The starting design is a 113-residue nanobody that sits with all three CDR loops against helices and neighbouring loops of its target, a DUF3447 domain-containing protein from Trichomonas vaginalis. All structures and binding outcomes described here are computed predictions, not measurements.

Target sequence, possibly one domain of the protein: MSECLKIQEPDYDCMEYAIISHNIDFVTFLMNVYNIEIDLFYCGWFNNLESFLVYFDQTNDINKCFVDSAMFDTPSLLEYFLSHGANINEKDNNGRTALHIAVKIII

Starting nanobody sequence: EVQLVESGGGVVQPGGSLRLSCVASRIDIRRNPMAWYRQTPGNQRDWLATILGRDIANYADSVKGRFTVSRDNAKNTVYLQMNSLRPEDTALYYCRDERNDYWGQGTLVTVSS

This is the structural model for those sequences.
């Protein structure tokens, strides 16, 4: 935490490190104080569900969170978003659906 | 369009070293996990190493201690330093952008006496 603040304002790399280290206090600090967006790809890659849910709480972006939650291999999370209005055919910025993302992890 | 171009492959004797490069164009790889894979004929691609952010790297057990992944953000380039090469390291080596699922064309490494 302190290393990211010593010389300049924290940046995207600081948020990535906070997510990787599962430092939820630093994640929420970076988001709330410096408006640095939580990267949902890193949340999924490093199994940081807590930071993912902070993003959802702050944005209420059901469709984006549905698609990006596919990385967690947690069917109940996908069911939660679908039951709350997520579009099963929603695509991420690369045109991938939740199914595409889930299959990518297997290989 | 986005391109990943690997280079630096070649023929080397056992115990030798090679440094592979992967130059990215039309995509900023600084924020992407970048990985190296290799493939032998008739087999699927095997993961070797991934670099995340500036300096966080993970390695497959088969190459840990011998291979080092690094990046140069100014050149938009990822490297694989391969030391103590063995004949079983002979393969086509690929660079991959793990966020966006882009692959390079591969660069051939041959380790033979």

Residues are numbered sequentially along each chain, not by an antibody scheme. In CDR1, Arg31 lies against target Tyr12, and Pro33 against target Phe41 and Tyr42. In CDR2, Leu52 meets target Phe46, Asp55 hydrogen-bonds to target Tyr17, and Ile56 rests on that tyrosine and target Ile20. In CDR3, Glu98 leans on target Trp45, while Arg99 forms a salt bridge with target Asp39, lies along Phe41 and makes a backbone hydrogen bond to target Arg96. Binder Asn100 hydrogen-bonds to target Asn94, and binder Asp101 pairs with target Arg96 and Lys104. Each mutant carries replacements in the nanobody and is compared with its parent, the best design so far.

The Leu52Val mutant is predicted to bind more tightly than the starting design. The shorter, branched side chain keeps target Phe46 and also meets Tyr42, while binder Pro33 gains contact with target Trp45. A smaller hydrophobic residue may let the loops settle closer to this aromatic patch. This mutant becomes the parent.

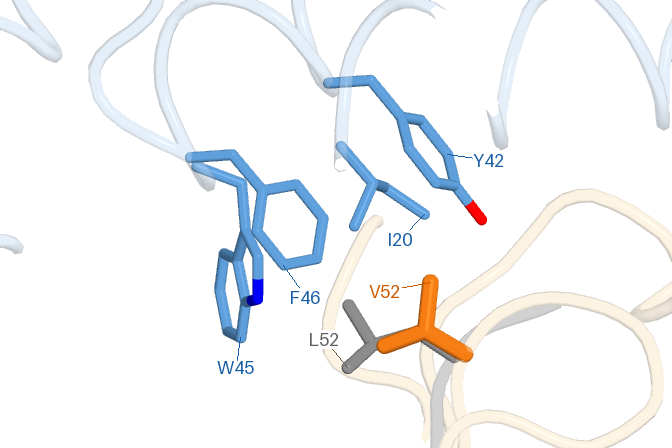
Leu52Val is shown with the old side chain in gray, the new one in orange, and target Ile20, Tyr42, Trp45 and Phe46 in blue. Each close-up shows one of several predicted models, with close polar atoms joined by dashes; a bond that most other predictions lack is treated as absent in the text.

As far as predicted binding goes, Gly53Met is detrimental. The CDR2 glycine only grazes target Tyr42, and the mutant cannot be placed reliably on the target, so its contacts offer no explanation. The parent is kept.

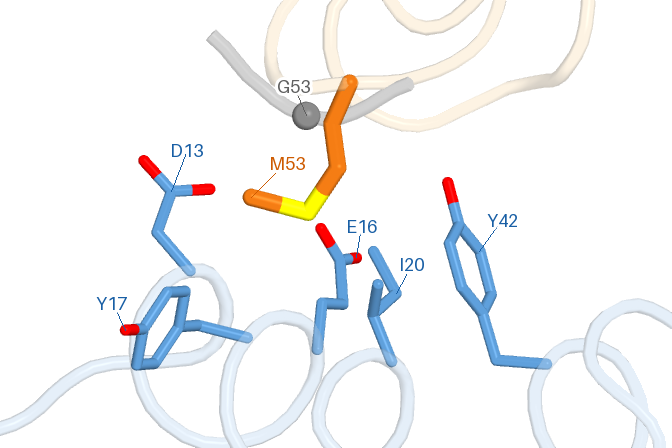
Gly53Met is shown with target Asp13, Glu16, Tyr17, Ile20 and Tyr42.

For the Pro33Trp mutant, modelled binding deteriorates sharply. The parent's proline nestles among target Phe41, Tyr42 and Trp45, whereas the mutant has no dependable binding position. The indole is plausibly too large for a space that suits a compact ring, and the replacement is dropped.

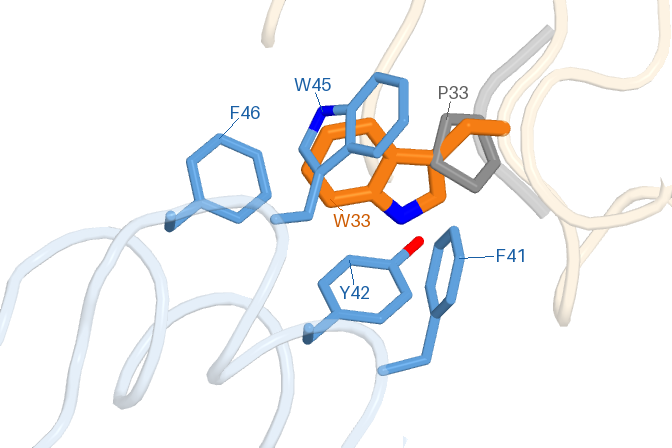
Pro33Trp is laid onto the parent's pose beside target Phe41, Tyr42, Trp45 and Phe46.

With Asn32Gly + Asp101Phe, the predicted strength of the interaction is essentially undisturbed. Position 32 in CDR1 stays at the fringe of target Tyr42. Phe101 exchanges the aspartate's salt bridges for packing against target Arg96, Ile101 and Lys104. Binder Arg31 loses the salt bridges it makes in the parent to target Glu16 and Asp39, along with a backbone hydrogen bond to Tyr42. New packing may offset the polar losses, and the parent stays.

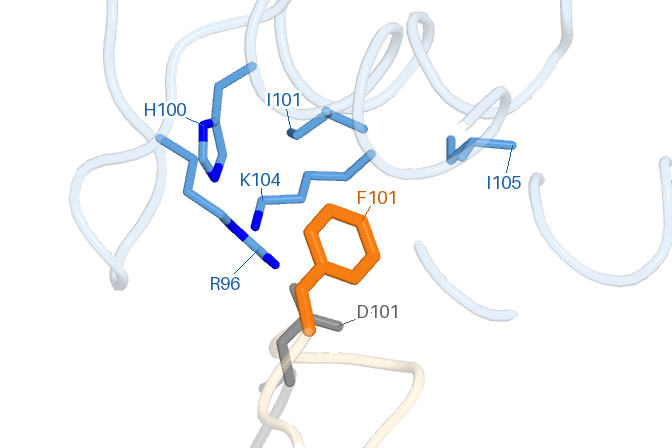
Asp101Phe is shown with target Arg96, His100, Ile101, Lys104 and Ile105.

Computed binding of the Pro33Glu mutant shows a large loss relative to the parent. No trustworthy pose emerges. Glutamate would put a charge where proline meets target Phe41, Tyr42 and Trp45, and would free the loop from the ring's constraint, either of which could be costly. Proline is retained.

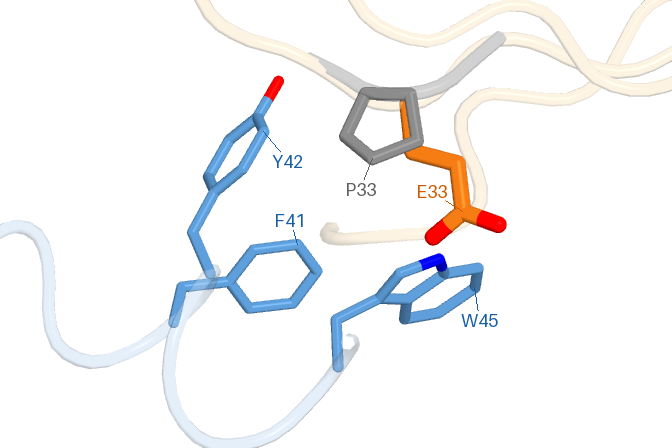
Pro33Glu is laid onto the parent's pose beside target Phe41, Tyr42 and Trp45.

The Asp55Glu mutant is expected to bind on par with the parent. In this background either acid only brushes target Tyr17, so the extra methylene seems to matter little. Binder Glu98 gains a backbone hydrogen bond to target Lys104 without evident benefit, and the replacement is not adopted.

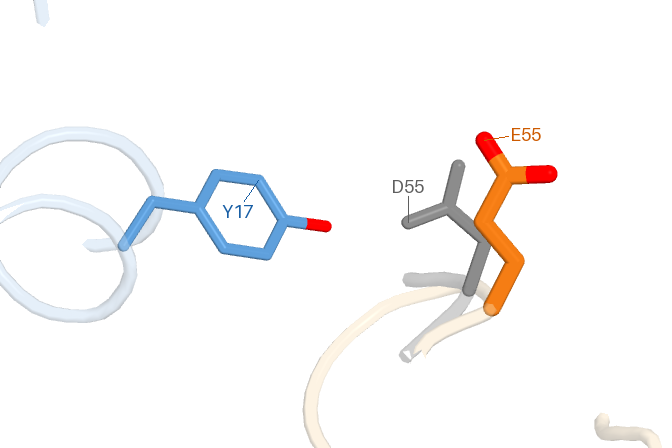
Asp55Glu is shown with target Tyr17.

For predicted binding to the target, Arg99Val is strongly detrimental. The parent's arginine pairs with target Asp39, stretches across Phe41 and Tyr42, and makes a backbone hydrogen bond to target Arg96. The mutant's placement is uncertain, but valine has neither the charge nor the reach to reproduce the side-chain contacts, which likely explains the loss. Arginine stays.

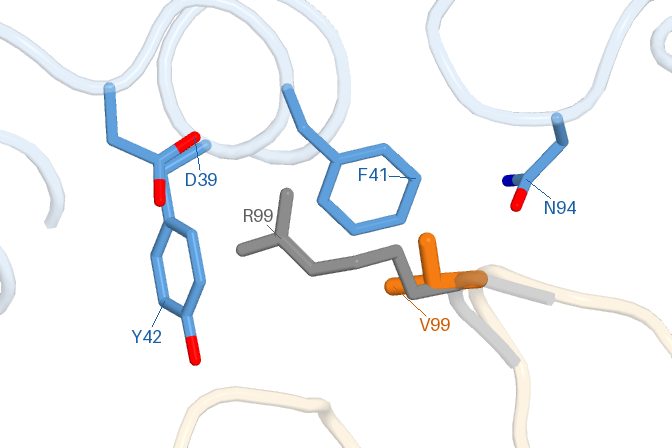
Arg99Val is laid onto the parent's pose beside target Asp39, Phe41, Tyr42 and Asn94.

Due to Arg54Asp + Asn100Arg, the modelled interaction is severely undermined. In the parent, Arg54 skims target Tyr17 and Asn100 hydrogen-bonds to target Asn94; the mutant finds no convincing pose. Each new charge may face a like one, Asp54 near target Asp13 and Arg100 near target Arg96, but their effects cannot be separated. Neither is kept.

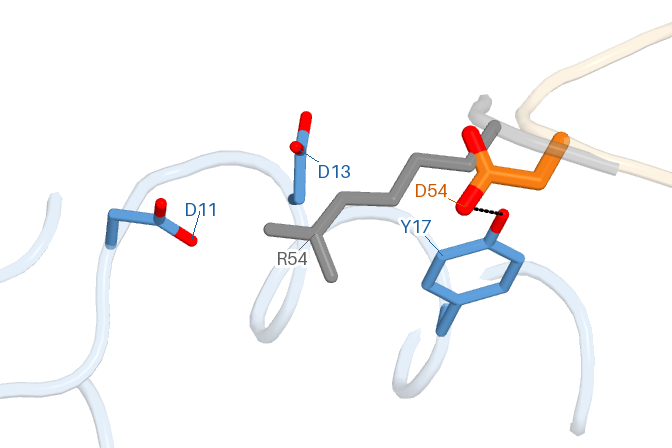
Arg54Asp is shown with target Asp11, Asp13 and Tyr17.

For Gly53Met + Arg54Gln, the computed result is a gain in binding over the parent. Met53 spreads across target Asp13, Glu16, Tyr17 and Tyr42, covering surface that glycine leaves open, while Gln54 remains as marginal to Tyr17 as arginine. Because Gly53Met alone is unfavorable in the same parent, its value appears to depend on its neighbour, although the contacts do not show why. The double mutant becomes the parent.

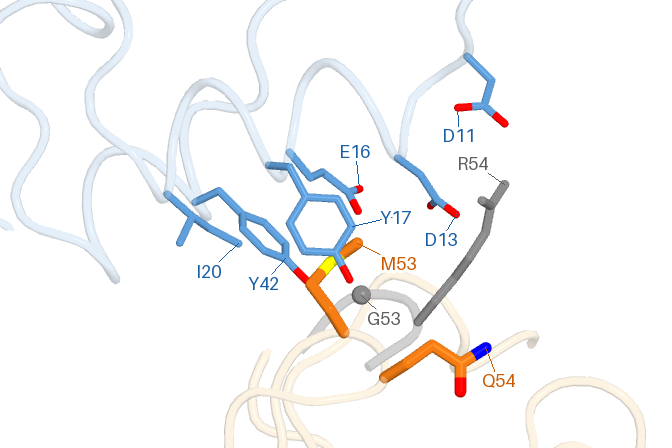
Gly53Met + Arg54Gln is shown with target Asp11, Asp13, Glu16, Tyr17, Ile20 and Tyr42.

The Asn100Asp + Asp101Ala mutant is predicted to bind about as well as this parent. Asp100 lacks the hydrogen bond to target Asn94, and Ala101 hardly reaches target Arg96 and Lys104, giving up the salt bridges. These polar links may contribute little net energy, as is common where water competes for them. The parent is unchanged.

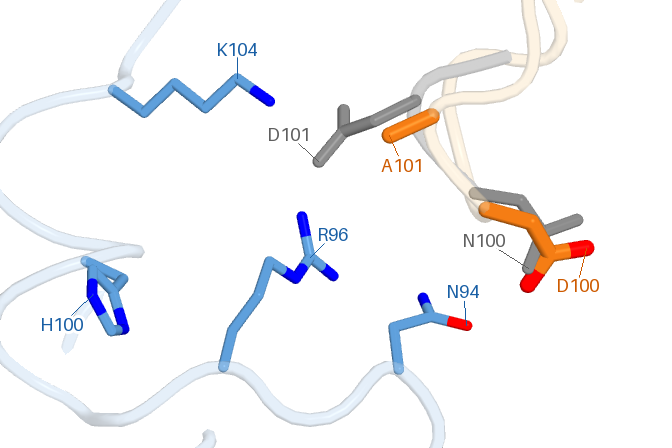
Asn100Asp + Asp101Ala is shown with target Asn94, Arg96, His100 and Lys104.

As far as modelled binding goes, Met53Ser is detrimental. Serine hydrogen-bonds to target Glu16 but surrenders methionine's broad packing. Binder Gln54 picks up target Asp13, while binder Arg99 loses target Tyr42. A small polar group apparently cannot make up for the surface covered by the long, flexible side chain, and methionine is retained.

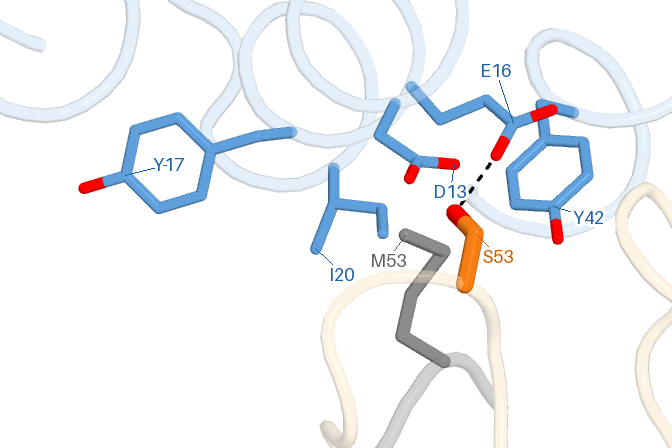
Met53Ser is shown with target Asp13, Glu16, Tyr17, Ile20 and Tyr42.

For the Pro33Phe mutant, binding is expected to deteriorate. Proline in the current parent meets target Phe41 and Trp45, and phenylalanine adds Tyr42 and Phe46. However, binder Arg31 loses its backbone hydrogen bond to target Tyr42, and binder Arg99 comes away from the same residue. The larger ring seems to win its contacts at its neighbours' expense, and it is not kept.

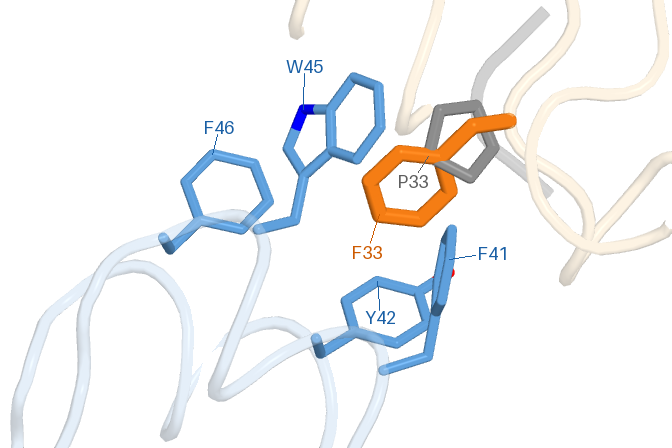
Pro33Phe is shown with target Phe41, Tyr42, Trp45 and Phe46.

Due to Met53Ser + Asn100Asp, the predicted interaction is greatly weakened. Ser53 holds no lasting contact with the target, although Asp100 lies against target Asn94 and keeps the hydrogen bond. Binder Arg31 trades contact with target Tyr12 for a salt bridge to Asp13, binder Asp55 loses its hydrogen bond to target Tyr17, and binder Asp101 loses its salt bridge to target Lys104. The loss exceeds that of Met53Ser alone, suggesting that Asp100 carries a cost here despite being tolerated beside Ala101. The parent stands.

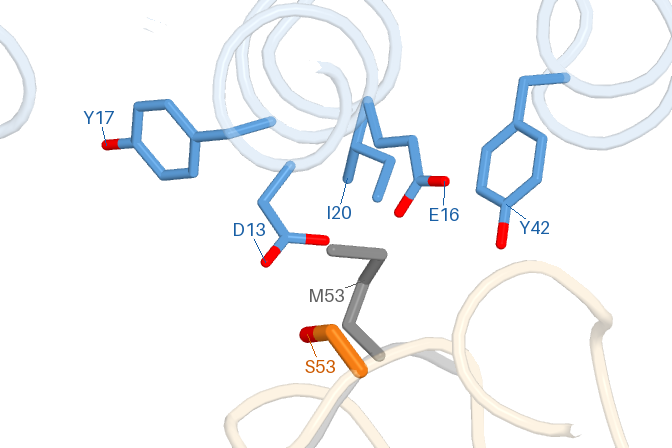
Met53Ser in the double mutant is shown with target Asp13, Glu16, Tyr17, Ile20 and Tyr42.

Computed binding of Ile56Tyr + Asp101Asn shows a loss relative to the parent. Tyr56 covers target Tyr17 and Ile20, as isoleucine does, while Asn101 forfeits the salt bridges and only skirts target Asn94 and Arg96. Other mutants shed those bridges without penalty, so the bulkier tyrosine may contribute, but neither replacement is tested alone. Both are dropped.

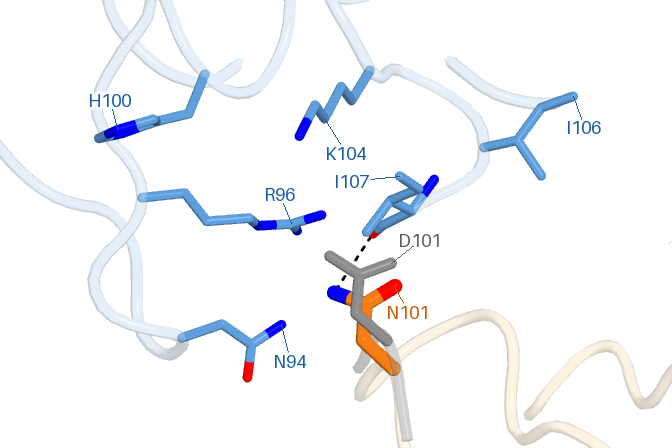
Asp101Asn is shown with target Asn94, Arg96, His100 and Lys104.

The Pro33Leu + Asp101Arg mutant is predicted to bind far more loosely than the parent. Leu33 extends to target Tyr42 and Phe46, but Tyr42 loses its backbone hydrogen bond with binder Arg31 and its contact with binder Met53. Arg101 brings a positive charge close to target Arg96 and Lys104. Crowding and repulsion probably outweigh a new salt bridge from binder Arg31 to target Asp13 and the removal of a like-charge approach between the binder's own Arg96 and target Lys104. The parent is kept.

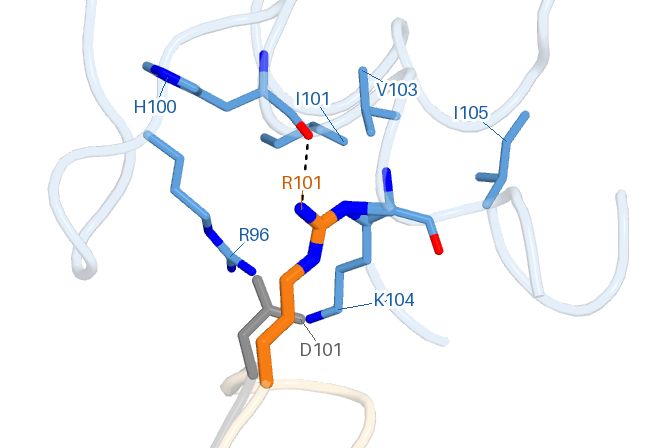
Asp101Arg is shown with target Arg96, His100, Ile101 and Lys104.

In terms of predicted binding, Arg31Pro is neutral. Proline gives up arginine's packing against target Tyr12 and Glu16 and its salt bridges to Glu16 and Asp39, yet preserves the backbone hydrogen bond to Tyr42. The side chain at this CDR1 position therefore seems dispensable. The replacement is not carried forward.

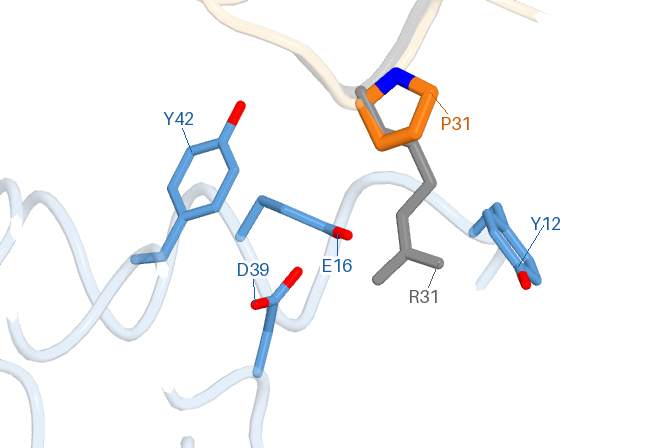
Arg31Pro is shown with target Tyr12, Glu16, Asp39 and Tyr42.

For the Gln54Ile + Asp101Trp mutant, modelled binding improves. Ile54, like glutamine, scarcely meets target Tyr17. Trp101 replaces the salt bridges with a broad contact over target Arg96, His100, Ile101 and Lys104, a surface whose long basic side chains can suit an indole ring. The like-charge approach between binder Arg96 and target Lys104 disappears, as does a backbone hydrogen bond from binder Arg99 to target Asn94. The contacts point to tryptophan, but the gain belongs to the pair, and this mutant becomes the parent.

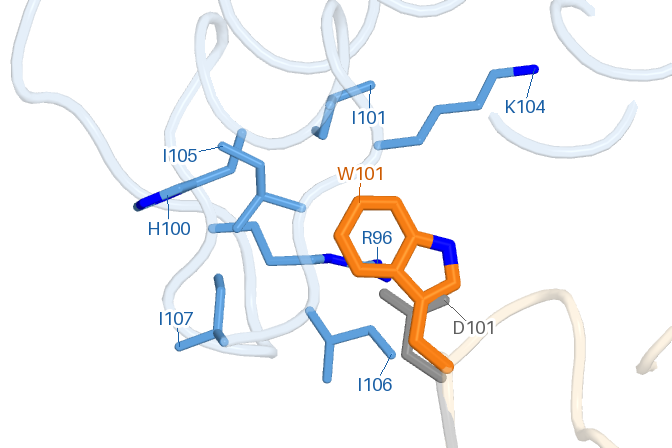
Asp101Trp is shown with target Arg96, His100, Ile101 and Lys104 through Ile107.

Due to Met53Gly + Trp101Asp, which restores the starting residues at those positions, the predicted interaction is heavily undermined. Gly53 keeps only a glancing contact with target Tyr42, where methionine also covers Asp13, Glu16, Tyr17 and Ile20, and binder Asp55 no longer rests against target Tyr17. Asp101 recovers its salt bridges but leaves target His100 and Ile101 uncovered. Charge pairing apparently cannot replace the combined packing, and the parent is retained.

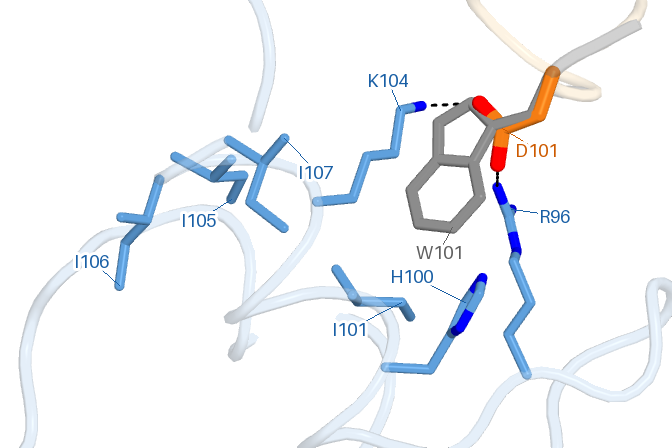
Trp101Asp is shown with target Arg96, His100, Ile101 and Lys104 through Ile107.

The best design overall is Leu52Val + Gly53Met + Arg54Ile + Asp101Trp, which is predicted to bind far better than the starting nanobody. Its interface is modelled with confidence and also includes a contact between framework Trp103 and target Ile106.

Final nanobody sequence: EVQLVESGGGVVQPGGSLRLSCVASRIDIRRNPMAWYRQTPGNQRDWLATIVMIDIANYADSVKGRFTVSRDNAKNTVYLQMNSLRPEDTALYYCRDERNWYWGQGTLVTVSS

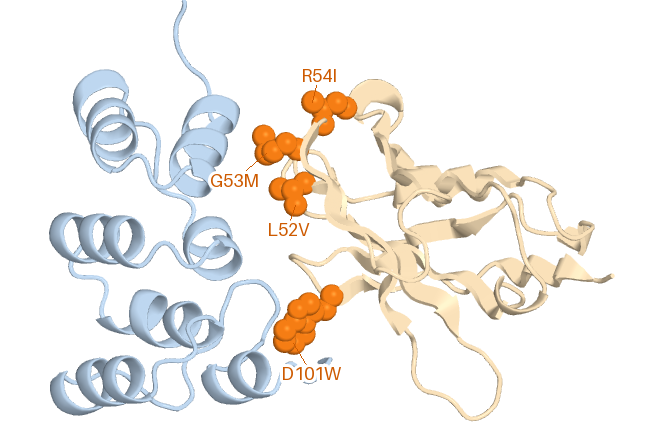
The final complex is shown with the target in pale blue, the binder in pale orange, and side chains that differ from the start as orange spheres.

The predictions favor a binder that fits closely around target Phe41, Tyr42, Trp45 and Phe46 and extends its packing on either side. At that aromatic patch they prefer compact residues, proline at binder position 33 and valine at 52, together with Arg99, which lies along the rings and reaches target Asp39. Toward target Tyr17 and Ile20 they favor methionine at 53, when its neighbour at 54 is glutamine or isoleucine instead of arginine, with isoleucine retained at 56. Toward target Arg96, His100, Ile101 and Lys104 they favor tryptophan at 101, although that gain is seen only together with Ile54. The binder's Arg31 side chain and the salt bridges at 101 appear expendable, and either acid serves at 55. The predictions argue against bulk or charge at 33, shortening Arg99 to valine, and shrinking an established Met53. On the less direct evidence of double mutants, they also discourage an acid at 54 and arginine at 100 or 101, where the binder would present like charges to the target.